# A nanobody against the loops and strands of Spt5

A phenylalanine sits between an alanine and a proline in a hydrophobic loop of Spt5, a transcription elongation factor from Nitrososphaerota. This loop, a second loop and nearby strands form the site studied here. All structures and outcomes come from computational prediction, with nothing measured at the bench.

Target sequence, possibly a single domain: MSEQPIQKPRFFMVKVTAGQERNVARIIEGRITSPREGIYSILVLPGSKGYVFIEAESKERVSLITQGIRHVKARAIMPVKKEELMVHLLEKPAVEMLAVGDFVEIISGPFQGISGKVIRVDKPKNEVTIEPADAAFPLPISVPADQVRVVKQREV

Starting nanobody: QVQLVESGGGLVQAGDSLTLSCAASGRTSSILVMGWFRQHPGKEREFVASIQSDNGITYYADSVKGRFTISRDDVKNMVYLQMNSLKPEDTAVYYCAALVGEYIGGRRRHINYWGQGTQVTVSS

A model of the two together, with the target as the first chain:
Amino acid sequence: MSEQPIQKPRFFMVKVTAGQERNVARIIEGRITSPREGIYSILVLPGSKGYVFIEAESKERVSLITQGIRHVKARAIMPVKKEELMVHLLEKPAVEMLAVGDFVEIISGPFQGISGKVIRVDKPKNEVTIEPADAAFPLPISVPADQVRVVKQREV
Amino acid sequence: QVQLVESGGGLVQAGDSLTLSCAASGRTSSILVMGWFRQHPGKEREFVASIQSDNGITYYADSVKGRFTISRDDVKNMVYLQMNSLKPEDTAVYYCAALVGEYIGGRRRHINYWGQGTQVTVSS
């Protein structure tokens, strides 16, 4: 009872129109004129589309700084625990979950249904190259990493 | 339903360049990938290079990377293999290949077509 909790959320997620995250963050940043406003940081995280994260003194401060911004959704502000925020910071793109030697199936696009072994991963381009398992389809195929699923991980 | 005809093979000296051509005819709009394979005497066909129709992405076998370039002309339905810095070990029959995607009975099917091959001989 003598220890006052600092368990109030200090991080908030703000729901925004997908694709507008950086624009909304820029507008909020331009509104901050003093640290006394209780807004400490603004984060736009890869893989967290439709959200902007704000470190702030309170939910009320976030509400004031986001007031009247186009693309901020109604009832948009939700407290986020530090642990949940860390999950968003550590999220990896689909291409980083793939490795040369993995056996995959193409699940969308014009090559849907072809299975094979990953022979190259191009992380900057979010692409994988697959050697088809069926000898009747001997041409390597490059597709976006999110069009494949791993069927069997590489053995060593 | 797709026919492939190679041309441009011949006898050259080591260090020379040569360009192979592959003309596609028939239902060429269904072609998803085109590429080149080669077959050395007494060996199985091996992959050389490919180019995808939808995105233009190319892929090369390690043995030819940096020396060979694949390209296409969509208007003429042609695929080319520019072979530079040729070596005696590049001697082979070169085959054009195409991966075709079709719907058969409401299911997507993939079929690979082959050309007849063109001989490339690189003398030392």

Numbering runs sequentially along each chain, without an antibody scheme. Substitutions are always in the binder, and each design is made from, and compared with, the best design so far.

## Around the hydrophobic loop

The first design combines Gly35→Leu in CDR1 with Thr58→His in CDR2. The original residues only graze target Leu139 and Arg120, respectively. The result is a large predicted loss. Leucine reaches target Phe137 and Leu139, histidine finds no steady partner, and binder Phe37 loses target Leu139. Crowding is plausible, though the pair's effects are not separated.

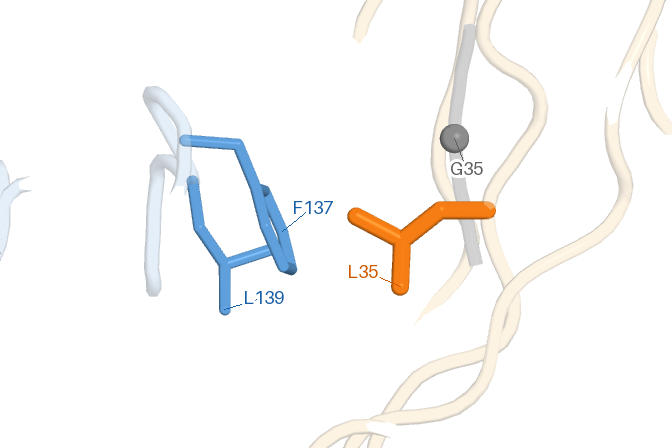
Gly35→Leu beside target Phe137 and Leu139, with the old side chain gray, the new one orange and target residues blue. Only one of the repeated predictions is pictured each time, with dashes for its possible hydrogen bonds; a bond that most other predictions lack is treated as absent in the text.

Ile57→Thr changes a residue resting on target Ser142, while Ala98→Tyr, in CDR3, changes one that brushes target Leu139. This design is expected to be a weaker binder. Threonine keeps only a faint contact, and tyrosine merely skims target Phe137, so the added ring may not repay the lost packing.

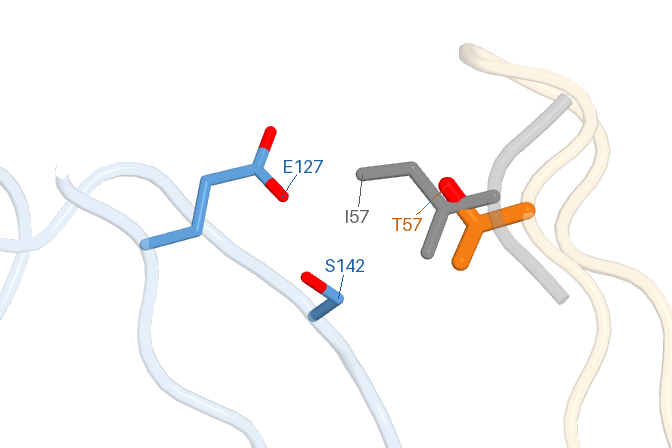
Ile57→Thr with target Glu127 and Ser142.

Ala98→Tyr next accompanies Asn112→Arg, which replaces a contact with target Pro138. The pair is computed to be roughly neutral and is not kept. Arginine meets target Phe137 and forms a salt bridge with target Asp134. Contacts lost by binder Ile57 and Tyr59 may offset that attraction.

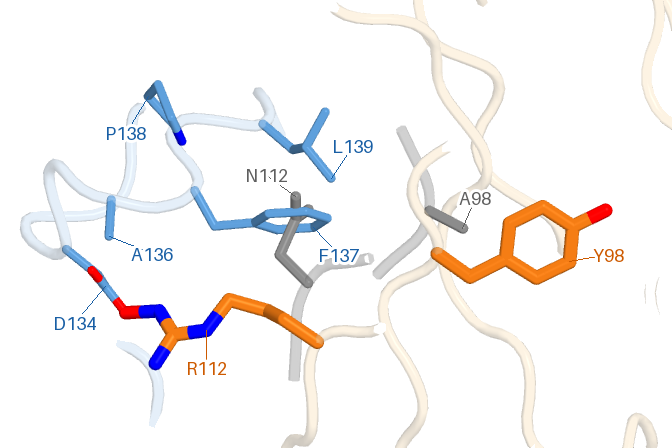
Asn112→Arg and Ala98→Tyr with target Asp134, Phe137, Pro138 and Leu139.

## Between the strands and the loops

Binder Gln52 lies against target Ile141 and Ser142, hydrogen-bonding to the latter's backbone. Gln52→Ile is paired with Ala98→Gly, at the light contact with target Leu139. The combination is computed to be strongly unfavorable. No reliable bound arrangement emerges, so contacts cannot explain the result.

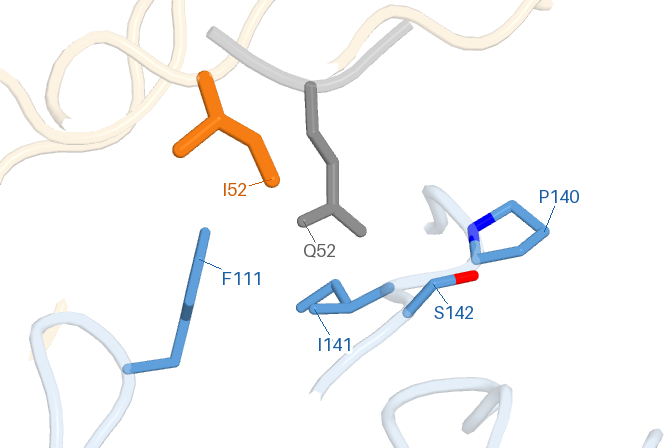
Gln52→Ile with target Phe111, Ile141 and Ser142.

Ser50→Gly removes a side chain grazing target Leu139 and Pro140, while Leu99→Ile reshapes one touching target Phe111 and Phe137. A predicted loss follows. Glycine has no lasting contact, and isoleucine lies along target Phe137, Pro138 and Leu139. Position 99 no longer links the two loops, which may contribute.

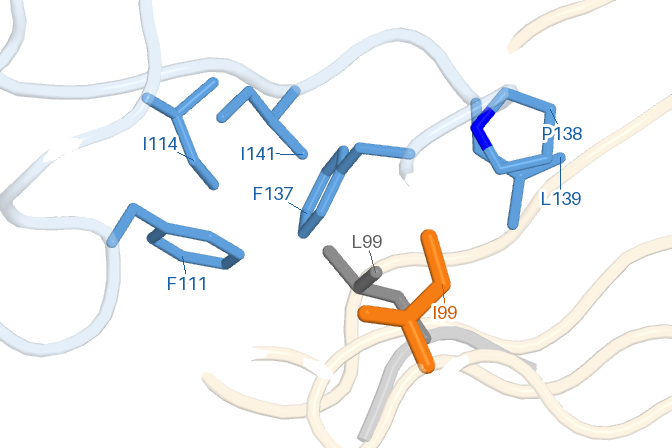
Leu99→Ile with target Phe111, Phe137, Pro138 and Leu139.

Leu32→Ile and Asp54→Leu both face target Pro110 and Phe111, which the original leucine contacts firmly and the aspartate faintly. This design is expected to bind more weakly. Binder Ile32 retains only the phenylalanine, while binder Leu54 takes up the proline. Dividing these contacts may give a poorer fit.

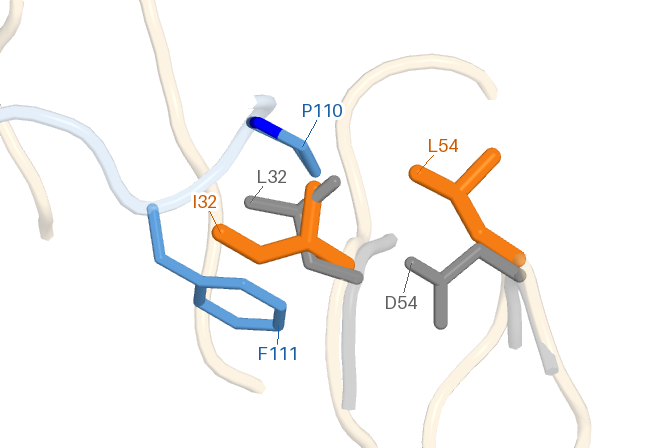
Leu32→Ile and Asp54→Leu with target Pro110 and Phe111.

Gln52→Met alone replaces the amide bonded to the backbone of target Ser142. It is computed to be unfavorable. Methionine touches target Phe111, Ile141 and Ser142 but lacks the hydrogen bond, and in this setting the added packing apparently fails to compensate.

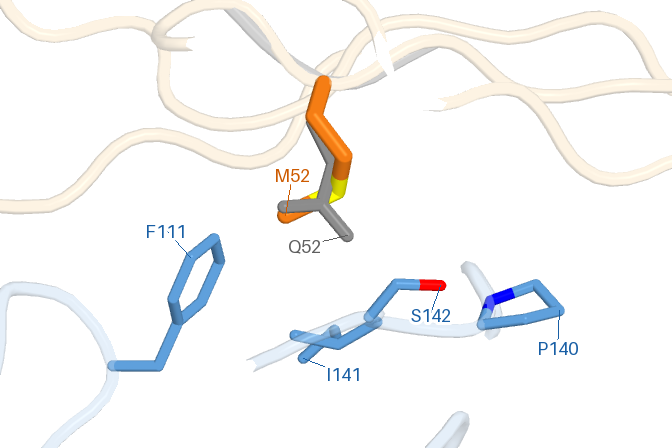
Gln52→Met with target Phe111, Ile141 and Ser142.

Tyr59→Arg exchanges a ring spanning target Ile119, Arg120, Thr129 and Pro140. The outcome is a predicted loss. Arginine hydrogen-bonds to target Thr129 and Ser142, but puts its positive charge near target Arg120. Repulsion and reduced packing probably outweigh the new bonds.

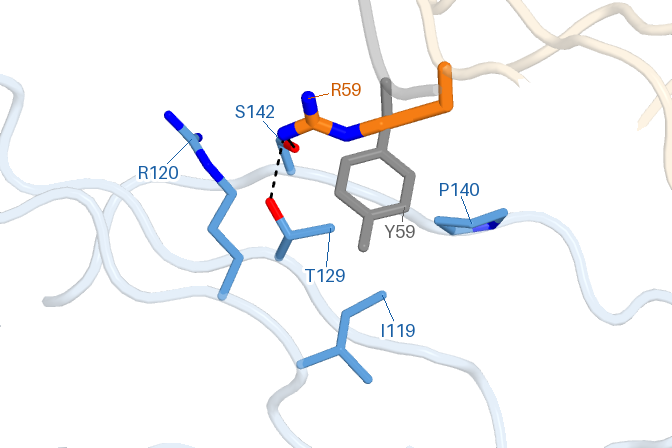
Tyr59→Arg with target Ile119, Arg120, Thr129, Pro140 and Ser142.

## Around the target's phenylalanines

Leu99→Lys, still on the starting sequence, alters the contact with target Phe111 and Phe137. It brings a predicted gain and becomes the best design so far. Lysine keeps both rings and adds target Ile114, while binder Val33, Phe47 and Ser50 gain hydrophobic contacts. Its long, flexible hydrocarbon stem seems to span a surface that branched isoleucine does not; no salt bridge appears.

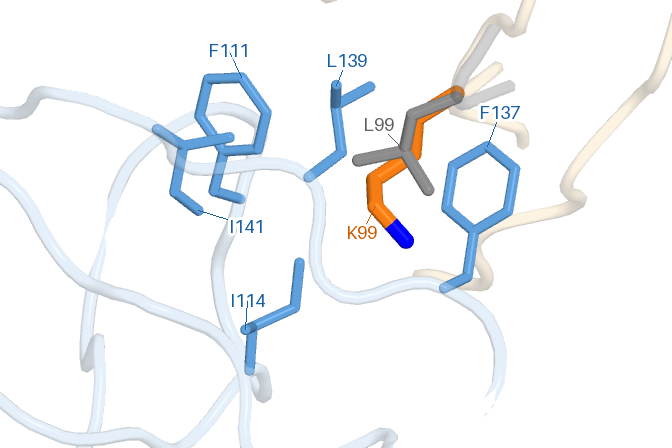
Leu99→Lys with target Phe111, Ile114 and Phe137.

With that lysine carried forward, Leu32→Ala shortens the residue against target Pro110 and Phe111, and Ile57→Leu alters the one against target Ser142. This design is expected to be a much weaker binder. Alanine loses the proline, and leucine only brushes target Glu127 and Ser142. Thinner packing at either position could be responsible.

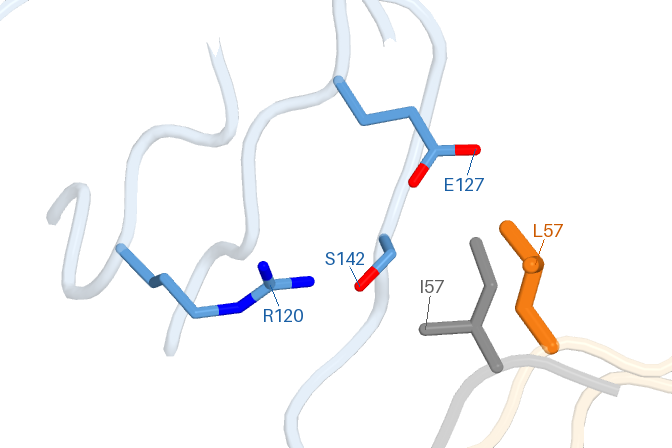
Ile57→Leu with target Arg120, Glu127 and Ser142.

Gly35→Ile adds bulk where glycine scarcely meets target Leu139. The predicted loss is large. Isoleucine contacts target Phe137 and Leu139, but binder Phe37 and Phe47 both lose that leucine. Together with the earlier leucine design, this suggests that glycine leaves room for the target loop to settle against the framework.

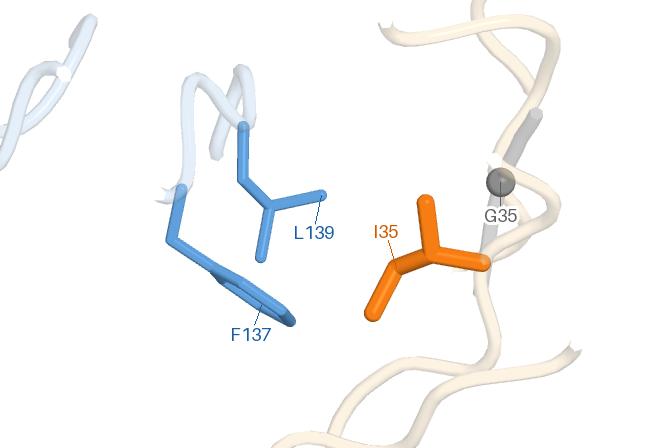
Gly35→Ile with target Phe137 and Leu139.

Val33→Tyr enlarges a residue nestled among target Phe111, Leu139 and Ile141. It is computed to be highly unfavorable. Tyrosine keeps these partners and adds target Phe137, yet binder Ile57 and Tyr59 shed contacts, and binder His110 loses its hydrogen bond to the target Pro110 backbone. The ring may wedge the surfaces out of alignment.

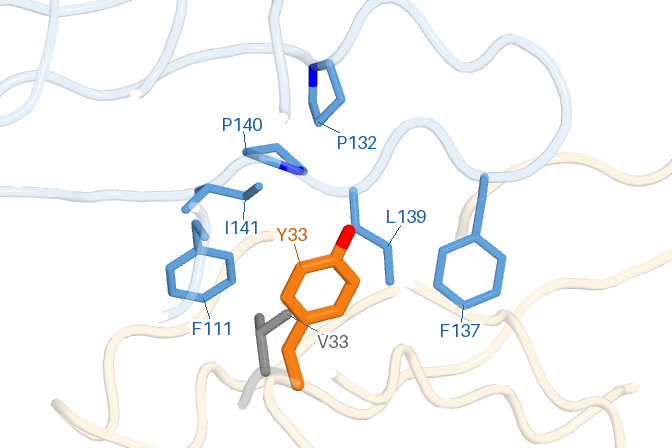
Val33→Tyr with target Phe111, Phe137, Leu139 and Ile141.

## Strand contacts and exposed backbone

Tyr59→Ile replaces the ring over target Ile119, Arg120, Thr129 and Pro140, and Asn112→Leu replaces an amide now beside target Phe137. The pair gives a predicted loss. Isoleucine touches just target Pro140 and Ile141, and leucine meets target Leu139. Binder Lys99 gains a salt bridge to target Asp134 but leaves target Phe137. The forfeited packing may matter more than the charge pairing.

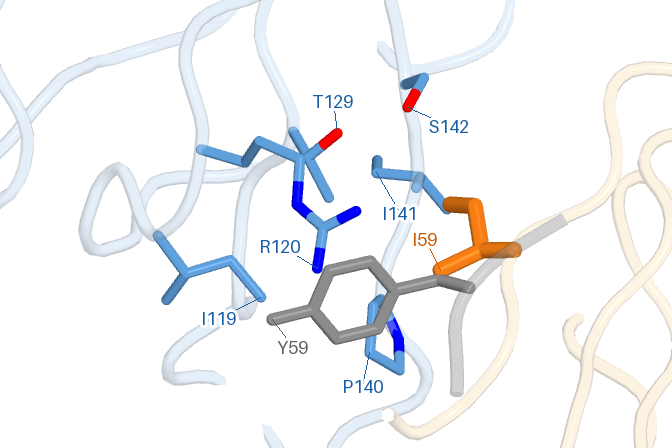
Tyr59→Ile with target Ile119, Arg120, Thr129, Pro140 and Ile141.

Ser50→Thr comes with Arg108→Gln. At this stage the serine rests on target Leu139, and the arginine touches target Pro110 and bonds to its backbone. The design is expected to be a stronger binder, and both substitutions are kept. Glutamine preserves the arginine's contacts, while threonine adds packing and a backbone hydrogen bond at target Pro140. That addition is a plausible cause, though neither substitution is tested alone.

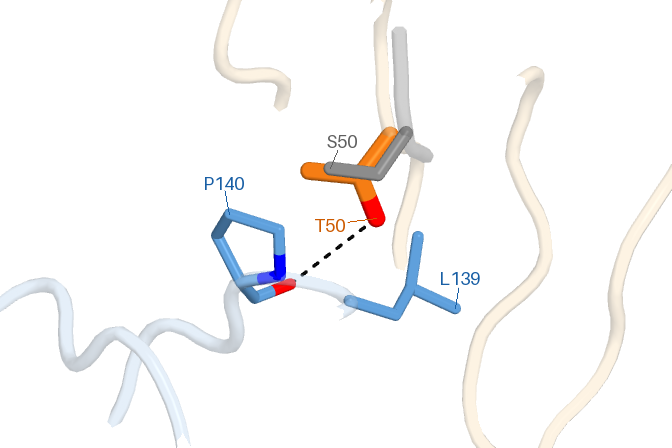
Ser50→Thr with target Leu139 and Pro140.

Gln52→Met now accompanies Asn55→Gly. The glutamine contacts target Phe111, Ile141 and Ser142, with its backbone bond intact, while the asparagine has no steady partner. The combination is computed to be favorable and is carried forward. Methionine keeps the packing without the bond, and glycine makes no stable contact, so contacts do not explain the gain. Since methionine alone was unfavorable earlier, glycine's flexibility or the intervening substitutions may change how it fits.

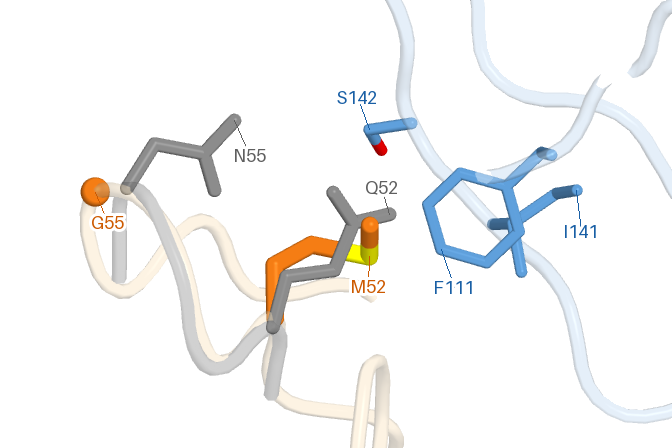
Gln52→Met and Asn55→Gly with target Phe111, Ile141 and Ser142.

Gln108→Arg reverts the residue bonded to the target Pro110 backbone, and Ile111→Val trims one with no persistent target contact. Predicted binding is essentially unchanged, so the best design so far stands. Arginine touches the proline without the hydrogen bond, suggesting that this bond matters little here.

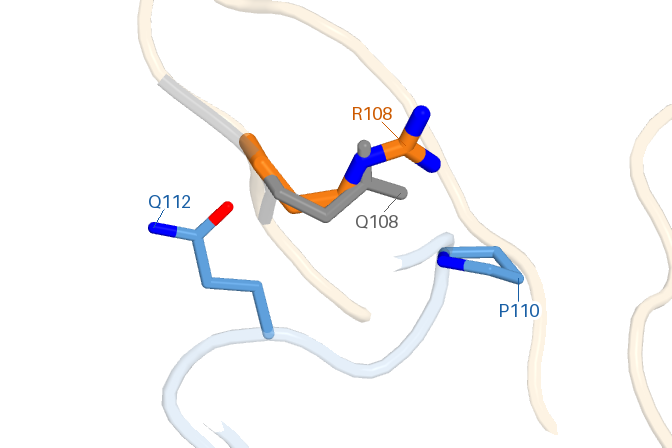
Gln108→Arg with target Pro110 and Gln112.

## The whole interface

The best design overall carries Ser50→Thr, Gln52→Met, Asn55→Gly, Leu99→Lys and Arg108→Gln, a large predicted gain over the start, with a confidently modelled interface.

Final sequence: QVQLVESGGGLVQAGDSLTLSCAASGRTSSILVMGWFRQHPGKEREFVATIMSDGGITYYADSVKGRFTISRDDVKNMVYLQMNSLKPEDTAVYYCAAKVGEYIGGRQRHINYWGQGTQVTVSS

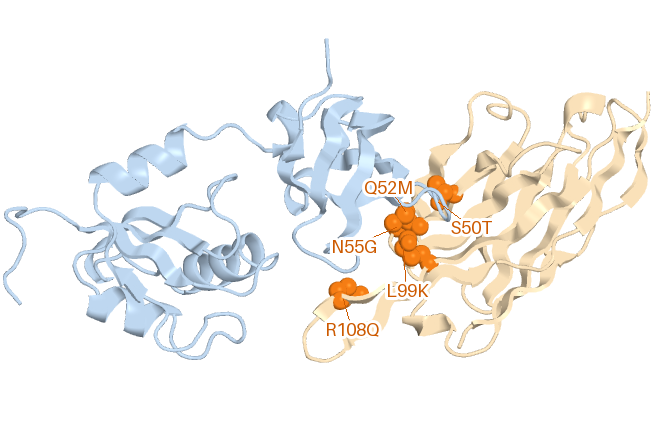
The final complex, with the target pale blue, the binder pale orange and side chains that differ from the start as orange spheres.

The predictions favor a binder that cradles the target's hydrophobic loops without crowding them. Binder Leu32 covers target Pro110 and Phe111, while compact Val33 and aromatic Phe37 and Phe47 of the binder surround target Leu139, with binder Gly35 leaving space. Position 99 does best with long, unbranched lysine reaching target Phe111, Ile114 and Phe137, the only gain traced to a single substitution.

In CDR2, they favor tyrosine at 59 for broad strand coverage, isoleucine at 57, and threonine at 50 for its bond to the target backbone, though the last two are tested only in pairs. Methionine at 52 is supported only alongside glycine at 55 and the other retained substitutions. Position 108, in CDR3, appears to accept either glutamine or arginine.

The predictions argue against bulk at binder positions 33 and 35, positive charge at 59 beside target Arg120, and, less certainly, shortening or reshaping binder Leu32. A new contact is a poor bargain when it displaces the packing around it.